# Side-chain changes in a minibinder for 26S proteasome non-ATPase regulatory subunit 13

The target was 26S proteasome non-ATPase regulatory subunit 13.

Target sequence: LYFLAPFIQKRDNSEIINPLSLVEIILHVARQMPEPITTITFLEKTKEKVKISEEAVILCKTTIGSLKLDINDLPATKKLIEEVEEILNNLPGVTSVHGRFYDLSSKYYRIVGNHAFYYKDALRYLGCVEAKDLPEAEQQERAFTLGLAGLLGEGVYNFGELLMHPVLESLRNTDKQWLIDTLYAFNAGNVEKFQALKTAWGQQ

Starting binder: SREEYRQMLKQMIDQIYDGFIDALLAGDKEGREQYIEAAKMVRDAIPPDDKELLHETDQVILMLEALHKQMN

Predicted starting complex, target first:
């Protein structure tokens, strides 16, 4: 269309914005949008324009997935999680977008009730951040749900990584101290102590 | 036809998205402003009874303006 010709301009490379930084700005603005559909559309188009940066594409897909989860589109969220996970598995080392992805994937698995996958990806998320940088209430919430998922998750038998994580300290001396005790008892193979804690807790 | 006109307006909005993203990546403030103006021109051309397209276009303008402000 000819009327758009004035908007096409050559530009100086010194003015080029980092694609990943651009996607971060879009995410920030997206929190201000009343409806997620416009943001999803914009991110789909941005994704095609930033393909030179794998990290920018990953962040676009992760953000689209988060918005799809917010509107309860579980099949679309799952597809995006699987696509991003495949890309991340082929990257050397941990990048700036790994934490954003594991936050999304863990929320998805919590919603669908896959406790083992939630445990795995929530721990990976905590490996991408410093616990001290999270608000105390968030530390407590994450530690509690993660501990429950570990105990409930099919095939989860090794709690050593969680037990050593600073986030678990946020539950000490709270009404959720029992969870810490239960994780230690189960990890130590103390089946009798675990049953006693379960009975005293009214687990029906 | 009315449907052909509607599709033309949607194509213009699509090109505005593309151009605005290019202007964002280039740090082109004047380009961003021109595409916001173009979006408003398209909005003005939408038939008043096409409530769906009016709403969608208003959301586009809101997002472009918010992004432009954030970049300043």

All structures and changes in binding described here were predicted by computation rather than measured.

## Binder helices 2 and 3

The first trial made p.His55Lys in helix 3 of the binder, where the histidine lay against target Glu35 and formed a hydrogen bond with it. The variant was predicted to bind about as well as the starting design, which remained the current lead. Lys55 could not be placed reliably, so there was no evidence of the salt bridge that a lysine near a glutamate might suggest.

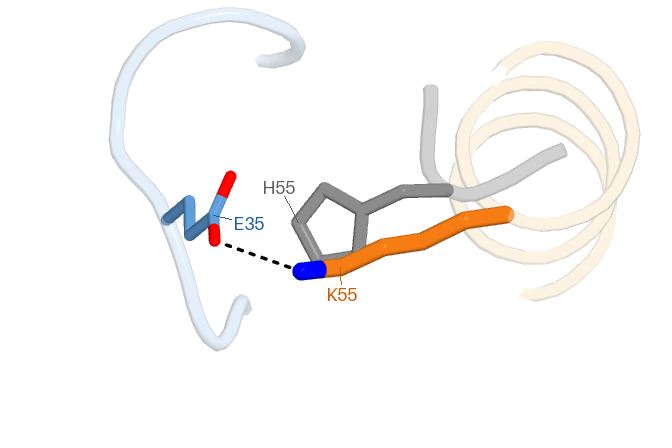
The p.His55Lys site beside target Glu35, with the old side chain in gray, the new one in orange and the target residue in blue. In every panel, a dashed line is a polar contact in that particular model; the discussion ignores those that don't recur across predictions.

Trial 2, p.Leu62Arg, replaced a binder leucine that rested on target Met33 and Pro34. Predicted binding hardly changed, and Leu62 stayed. The arginine's contacts were uncertain, although its long aliphatic stem may have stood in for the leucine.

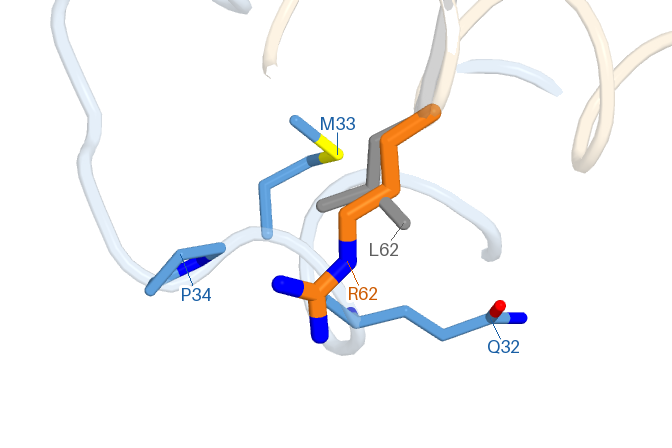
The p.Leu62Arg site with target Gln32, Met33 and Pro34.

In trial 3, p.Gln34Glu put a negative charge on binder helix 2, at a position with no consistent contact with the target. The variant was expected to be neither a stronger nor a weaker binder and was set aside. Glu34 found no lasting partner either, which probably explained the indifference. Elsewhere, binder Met12 lost its contact with target Leu1.

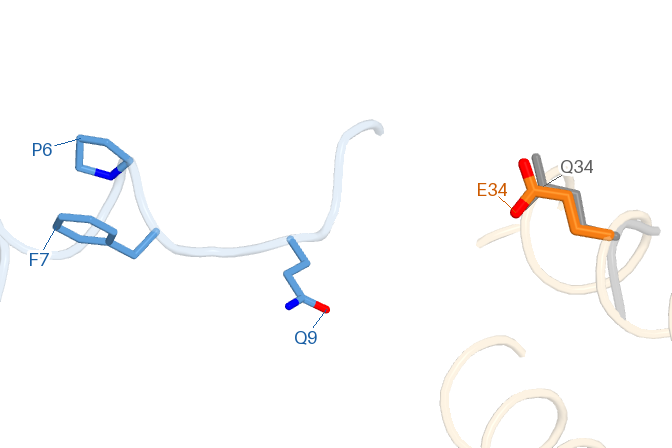
The p.Gln34Glu site with target Pro6, Phe7 and Gln9.

Trial 4 tested p.Met63Ile in helix 3, where the methionine nestled among target Met33, Thr38, Thr39 and Phe42. This variant was predicted to bind much like the current lead, so methionine was retained. No dependable arrangement emerged for Ile63, but the result suggested that the site could accept another hydrophobic residue of similar volume.

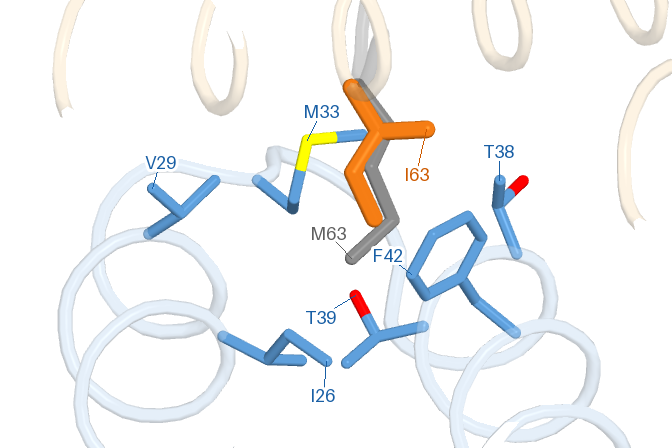
The p.Met63Ile site among target Met33, Thr38, Thr39 and Phe42.

## The end of binder helix 1

Trial 5 introduced p.Leu24Phe at a binder leucine that touched target Leu22 and Phe42. The variant was predicted to bind worse and was dropped. Its contacts could not be assigned with confidence. One plausible reading was that a rigid aromatic ring fitted poorly between the target side chains.

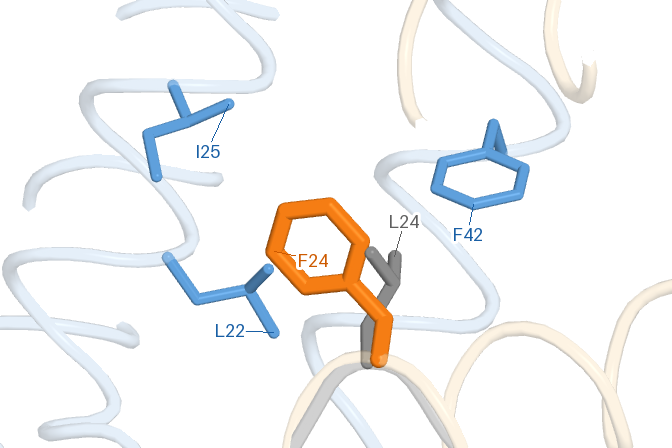
The p.Leu24Phe variant laid onto the earlier design's pose, with target Leu22, Ile25 and Phe42.

Trial 6 made the same exchange one residue along, p.Leu25Phe. Binder Leu25 leaned on target Leu22, and its backbone formed a hydrogen bond with that of target Ile17. The result was expected to be a weaker binder, so Leu25 was kept. The new geometry was uncertain, but a bulkier side chain could have disturbed the close approach that a backbone hydrogen bond requires.

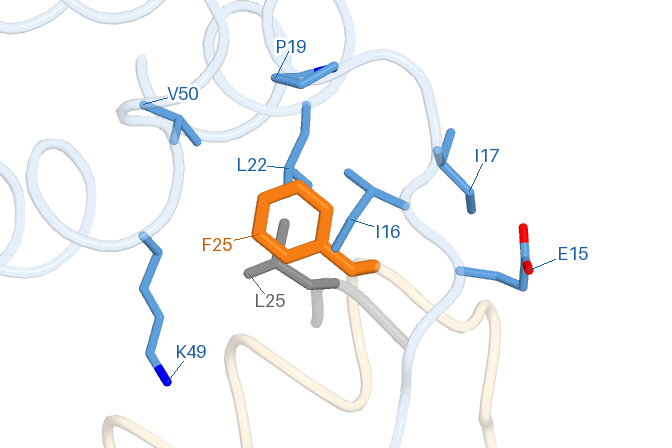
The p.Leu25Phe site with target Ile16, Ile17, Pro19 and Leu22.

## The surface around target Phe42 and Val29

Trial 7, p.Met63Leu, returned to the binder methionine that contacted target Met33, Thr38, Thr39 and Phe42. The variant was predicted to bind better and became the current lead. Leu63 still met target Met33, Thr38 and Phe42 but no longer Thr39, and binder Met12 parted from target Leu1. Added contacts therefore did not explain the gain. Leucine has fewer rotatable bonds than methionine and branches farther from the backbone than isoleucine, so it may have filled the space with less ordering cost or strain.

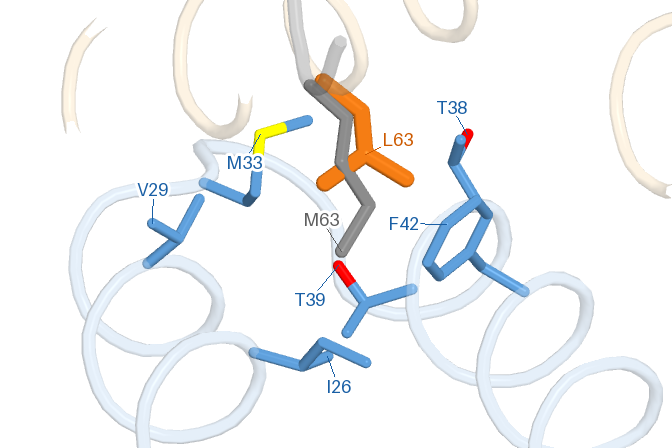
The p.Met63Leu site among target Met33, Thr38, Thr39 and Phe42.

In trial 8, p.Ile21Arg changed a helix 1 residue that sat against target Phe42, Lys45, Thr46 and Lys49. The variant was predicted to bind worse, and Ile21 remained. Arg21 had no trustworthy placement. The mutation probably sacrificed hydrophobic packing while bringing a positive charge close to the target's lysines.

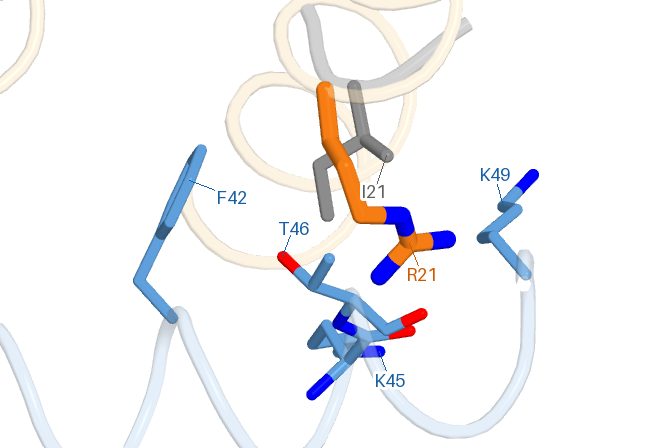
The p.Ile21Arg variant laid onto the earlier design's pose, with target Phe42, Lys45, Thr46 and Lys49.

Trial 9 made p.Gln70Lys near the tip of helix 3, where the glutamine lay along target Ile25, His28 and Val29. Binding was predicted to stay about level, and the mutation was not carried forward. Lys70 preserved those contacts and added a hydrogen bond to target His28. Such a bond may have earned little because it replaced similar bonds to water.

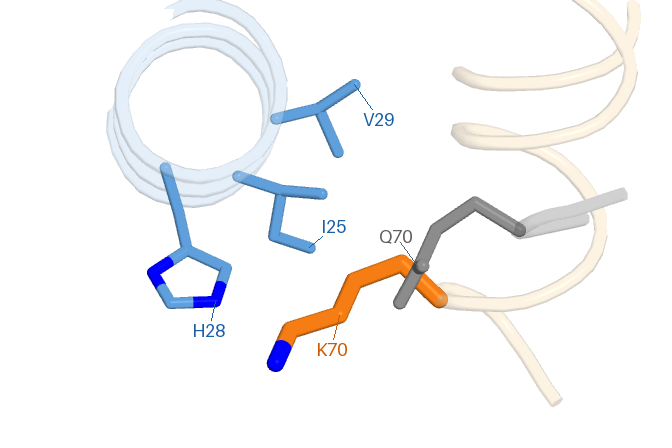
The p.Gln70Lys site with target Ile25, His28 and Val29.

Trial 10 applied p.Leu63Val to the binder leucine that now touched target Met33, Thr38 and Phe42. This variant was expected to be a much weaker binder than the current lead, which kept Leu63. Val63 could not be positioned with confidence. Since isoleucine also branches at the beta carbon and had roughly matched methionine, branching alone seemed an unlikely cause. Valine was probably too short to fill the site.

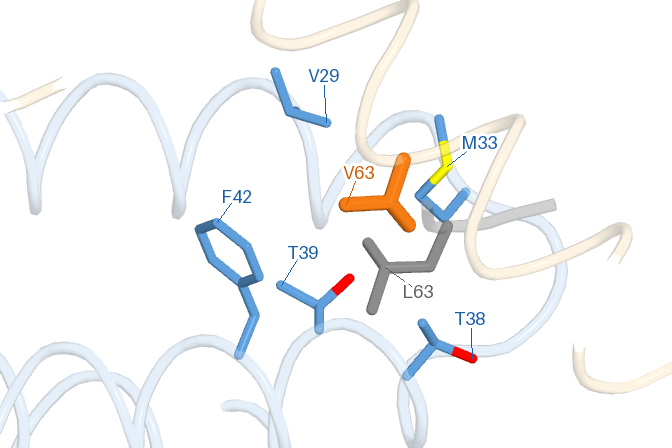
The p.Leu63Val site with target Val29, Met33, Thr38 and Phe42.

Trial 11, p.Leu24Met, revisited the binder leucine next to target Leu22 and Phe42. The variant was predicted to bind better and took over as the current lead. Met24 touched the same target residues, so any benefit presumably lay in the quality of the fit. A slender, flexible chain may have settled where leucine fitted less closely and phenylalanine fitted poorly. The reverse exchange had helped at binder position 63, showing how much the choice between leucine and methionine depended on the site.

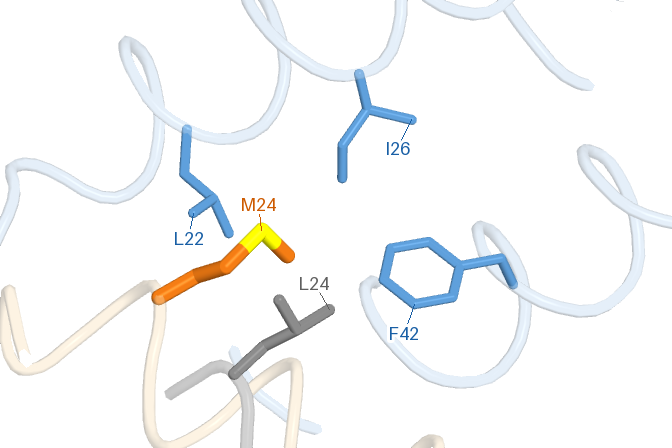
The p.Leu24Met site with target Leu22, Ile26 and Phe42.

In trial 12, p.Ala66Leu enlarged a helix 3 residue that only grazed target Val29 and Gln32. The variant was expected to be a stronger binder, and the mutation joined the current lead. Leu66 made fuller contact with both residues, probably covering surface that alanine's methyl group could hardly reach while remaining well suited to a helix.

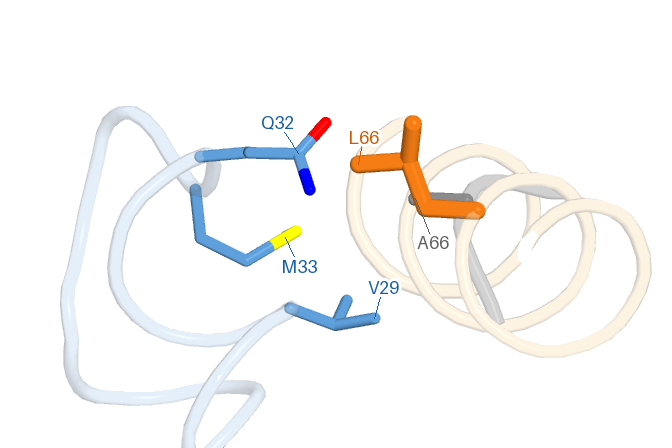
The p.Ala66Leu site with target Val29, Gln32 and Met33.

## The middle of binder helix 1 and the tip of helix 3

Trial 13 tested p.Tyr17Gln, replacing a binder tyrosine that rested against target Thr41 and Phe42 in the current lead. The variant was predicted to bind better and was carried forward. Gln17 contacted target Phe42 and Lys45. Elsewhere, binder Gln15 gained a contact with target Leu1, as did binder Leu64 with target Phe42. Removing the bulky ring may have let the helices seat more closely, and a polar side chain may have suited the neighboring lysine.

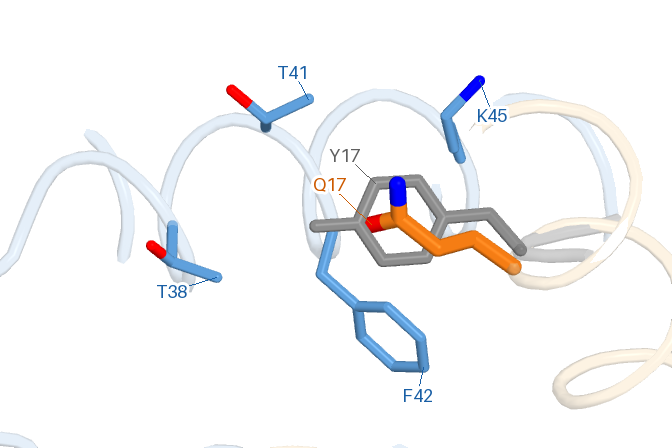
The p.Tyr17Gln site with target Thr38, Thr41, Phe42 and Lys45.

Trial 14 made p.Met12Gln at a binder methionine that by then lay on target Phe3. The result was expected to be a stronger binder and became the current lead. Gln12 also lay on target Phe3, while binder Gln15 lost a contact with target Leu4. The contacts did not account for the improvement, though an amide might have tolerated partial exposure to water better than methionine.

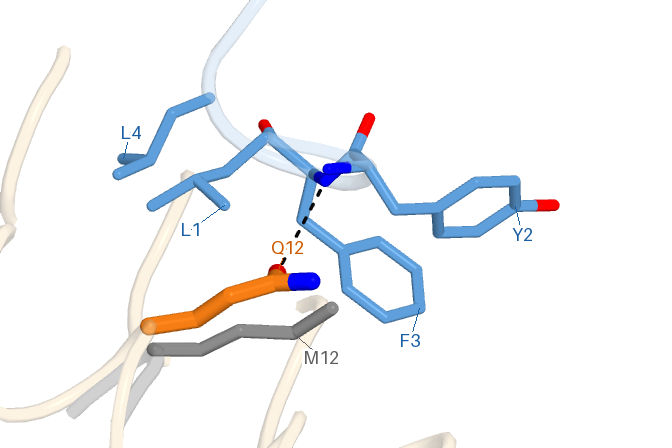
The p.Met12Gln site with target Leu1, Tyr2, Phe3 and Leu4.

Trial 15, p.Gln70Ile, again altered the binder glutamine alongside target Ile25, His28 and Val29. The variant was predicted to bind about equally well, and Gln70 stayed. Ile70 touched only target His28. Binder His55 gained packing against target Glu35, while binder Asp28 lost its salt bridge to target Arg11. These shifts may have offset one another, or the position may simply have been tolerant, as the lysine variant also suggested.

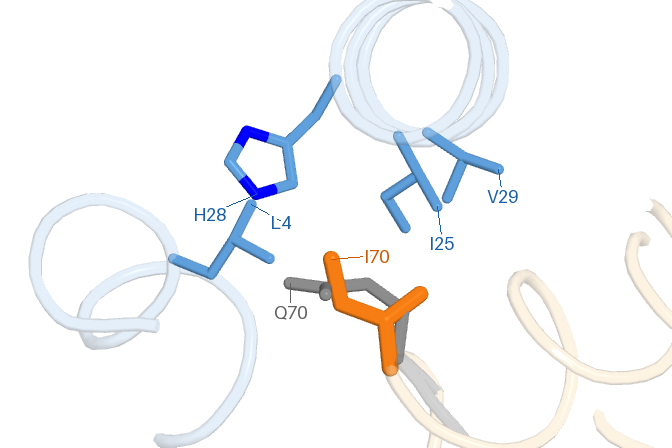
The p.Gln70Ile site, with the old binder laid onto the new pose, beside target Leu4, Ile25, His28 and Val29.

## The interface as a whole

The best design of the series came from trial 14 and combined p.Met12Gln, p.Tyr17Gln, p.Leu24Met, p.Met63Leu and p.Ala66Leu. It was predicted to bind far better than the starting design, and its interface was modelled with confidence.

Final binder: SREEYRQMLKQQIDQIQDGFIDAMLAGDKEGREQYIEAAKMVRDAIPPDDKELLHETDQVILLLELLHKQMN

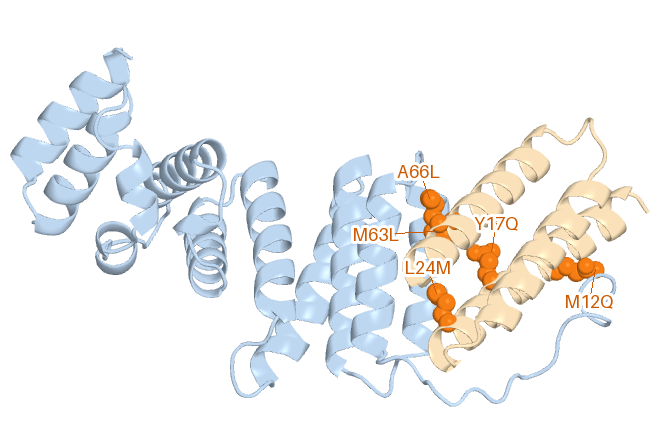
The whole final complex, with the target in pale blue, the binder in pale orange and the side chains that differ from the start as orange spheres.

The predictions favored a closely fitted hydrophobic center around target Phe42, built from binder Phe20, Ile21, Met24, Leu63, Leu64 and Leu67. Shape mattered within it: binder position 24 did best with flexible methionine, position 63 with leucine, and position 21 with isoleucine rather than arginine. Nearby, leucine was preferred to alanine at binder position 66, where it reached target Val29 and Gln32.

Around that center, the predictions favored glutamine at binder positions 12 and 17. The best model also held salt bridges from binder Asp14 and Asp18 to target Lys45, from binder Asp22 to target Lys49, and from binder Asp28 to target Arg11. Backbone hydrogen bonds joined binder Leu25 and Gly27 to target Ile17 and Glu15, respectively. No trial isolated the worth of these polar links.

The binder residues to avoid, according to the predictions, were phenylalanine at position 24 or 25, arginine at 21 and, above all, valine at 63. The mutations tried at binder positions 34, 55, 62 and 70 made little difference to predicted binding.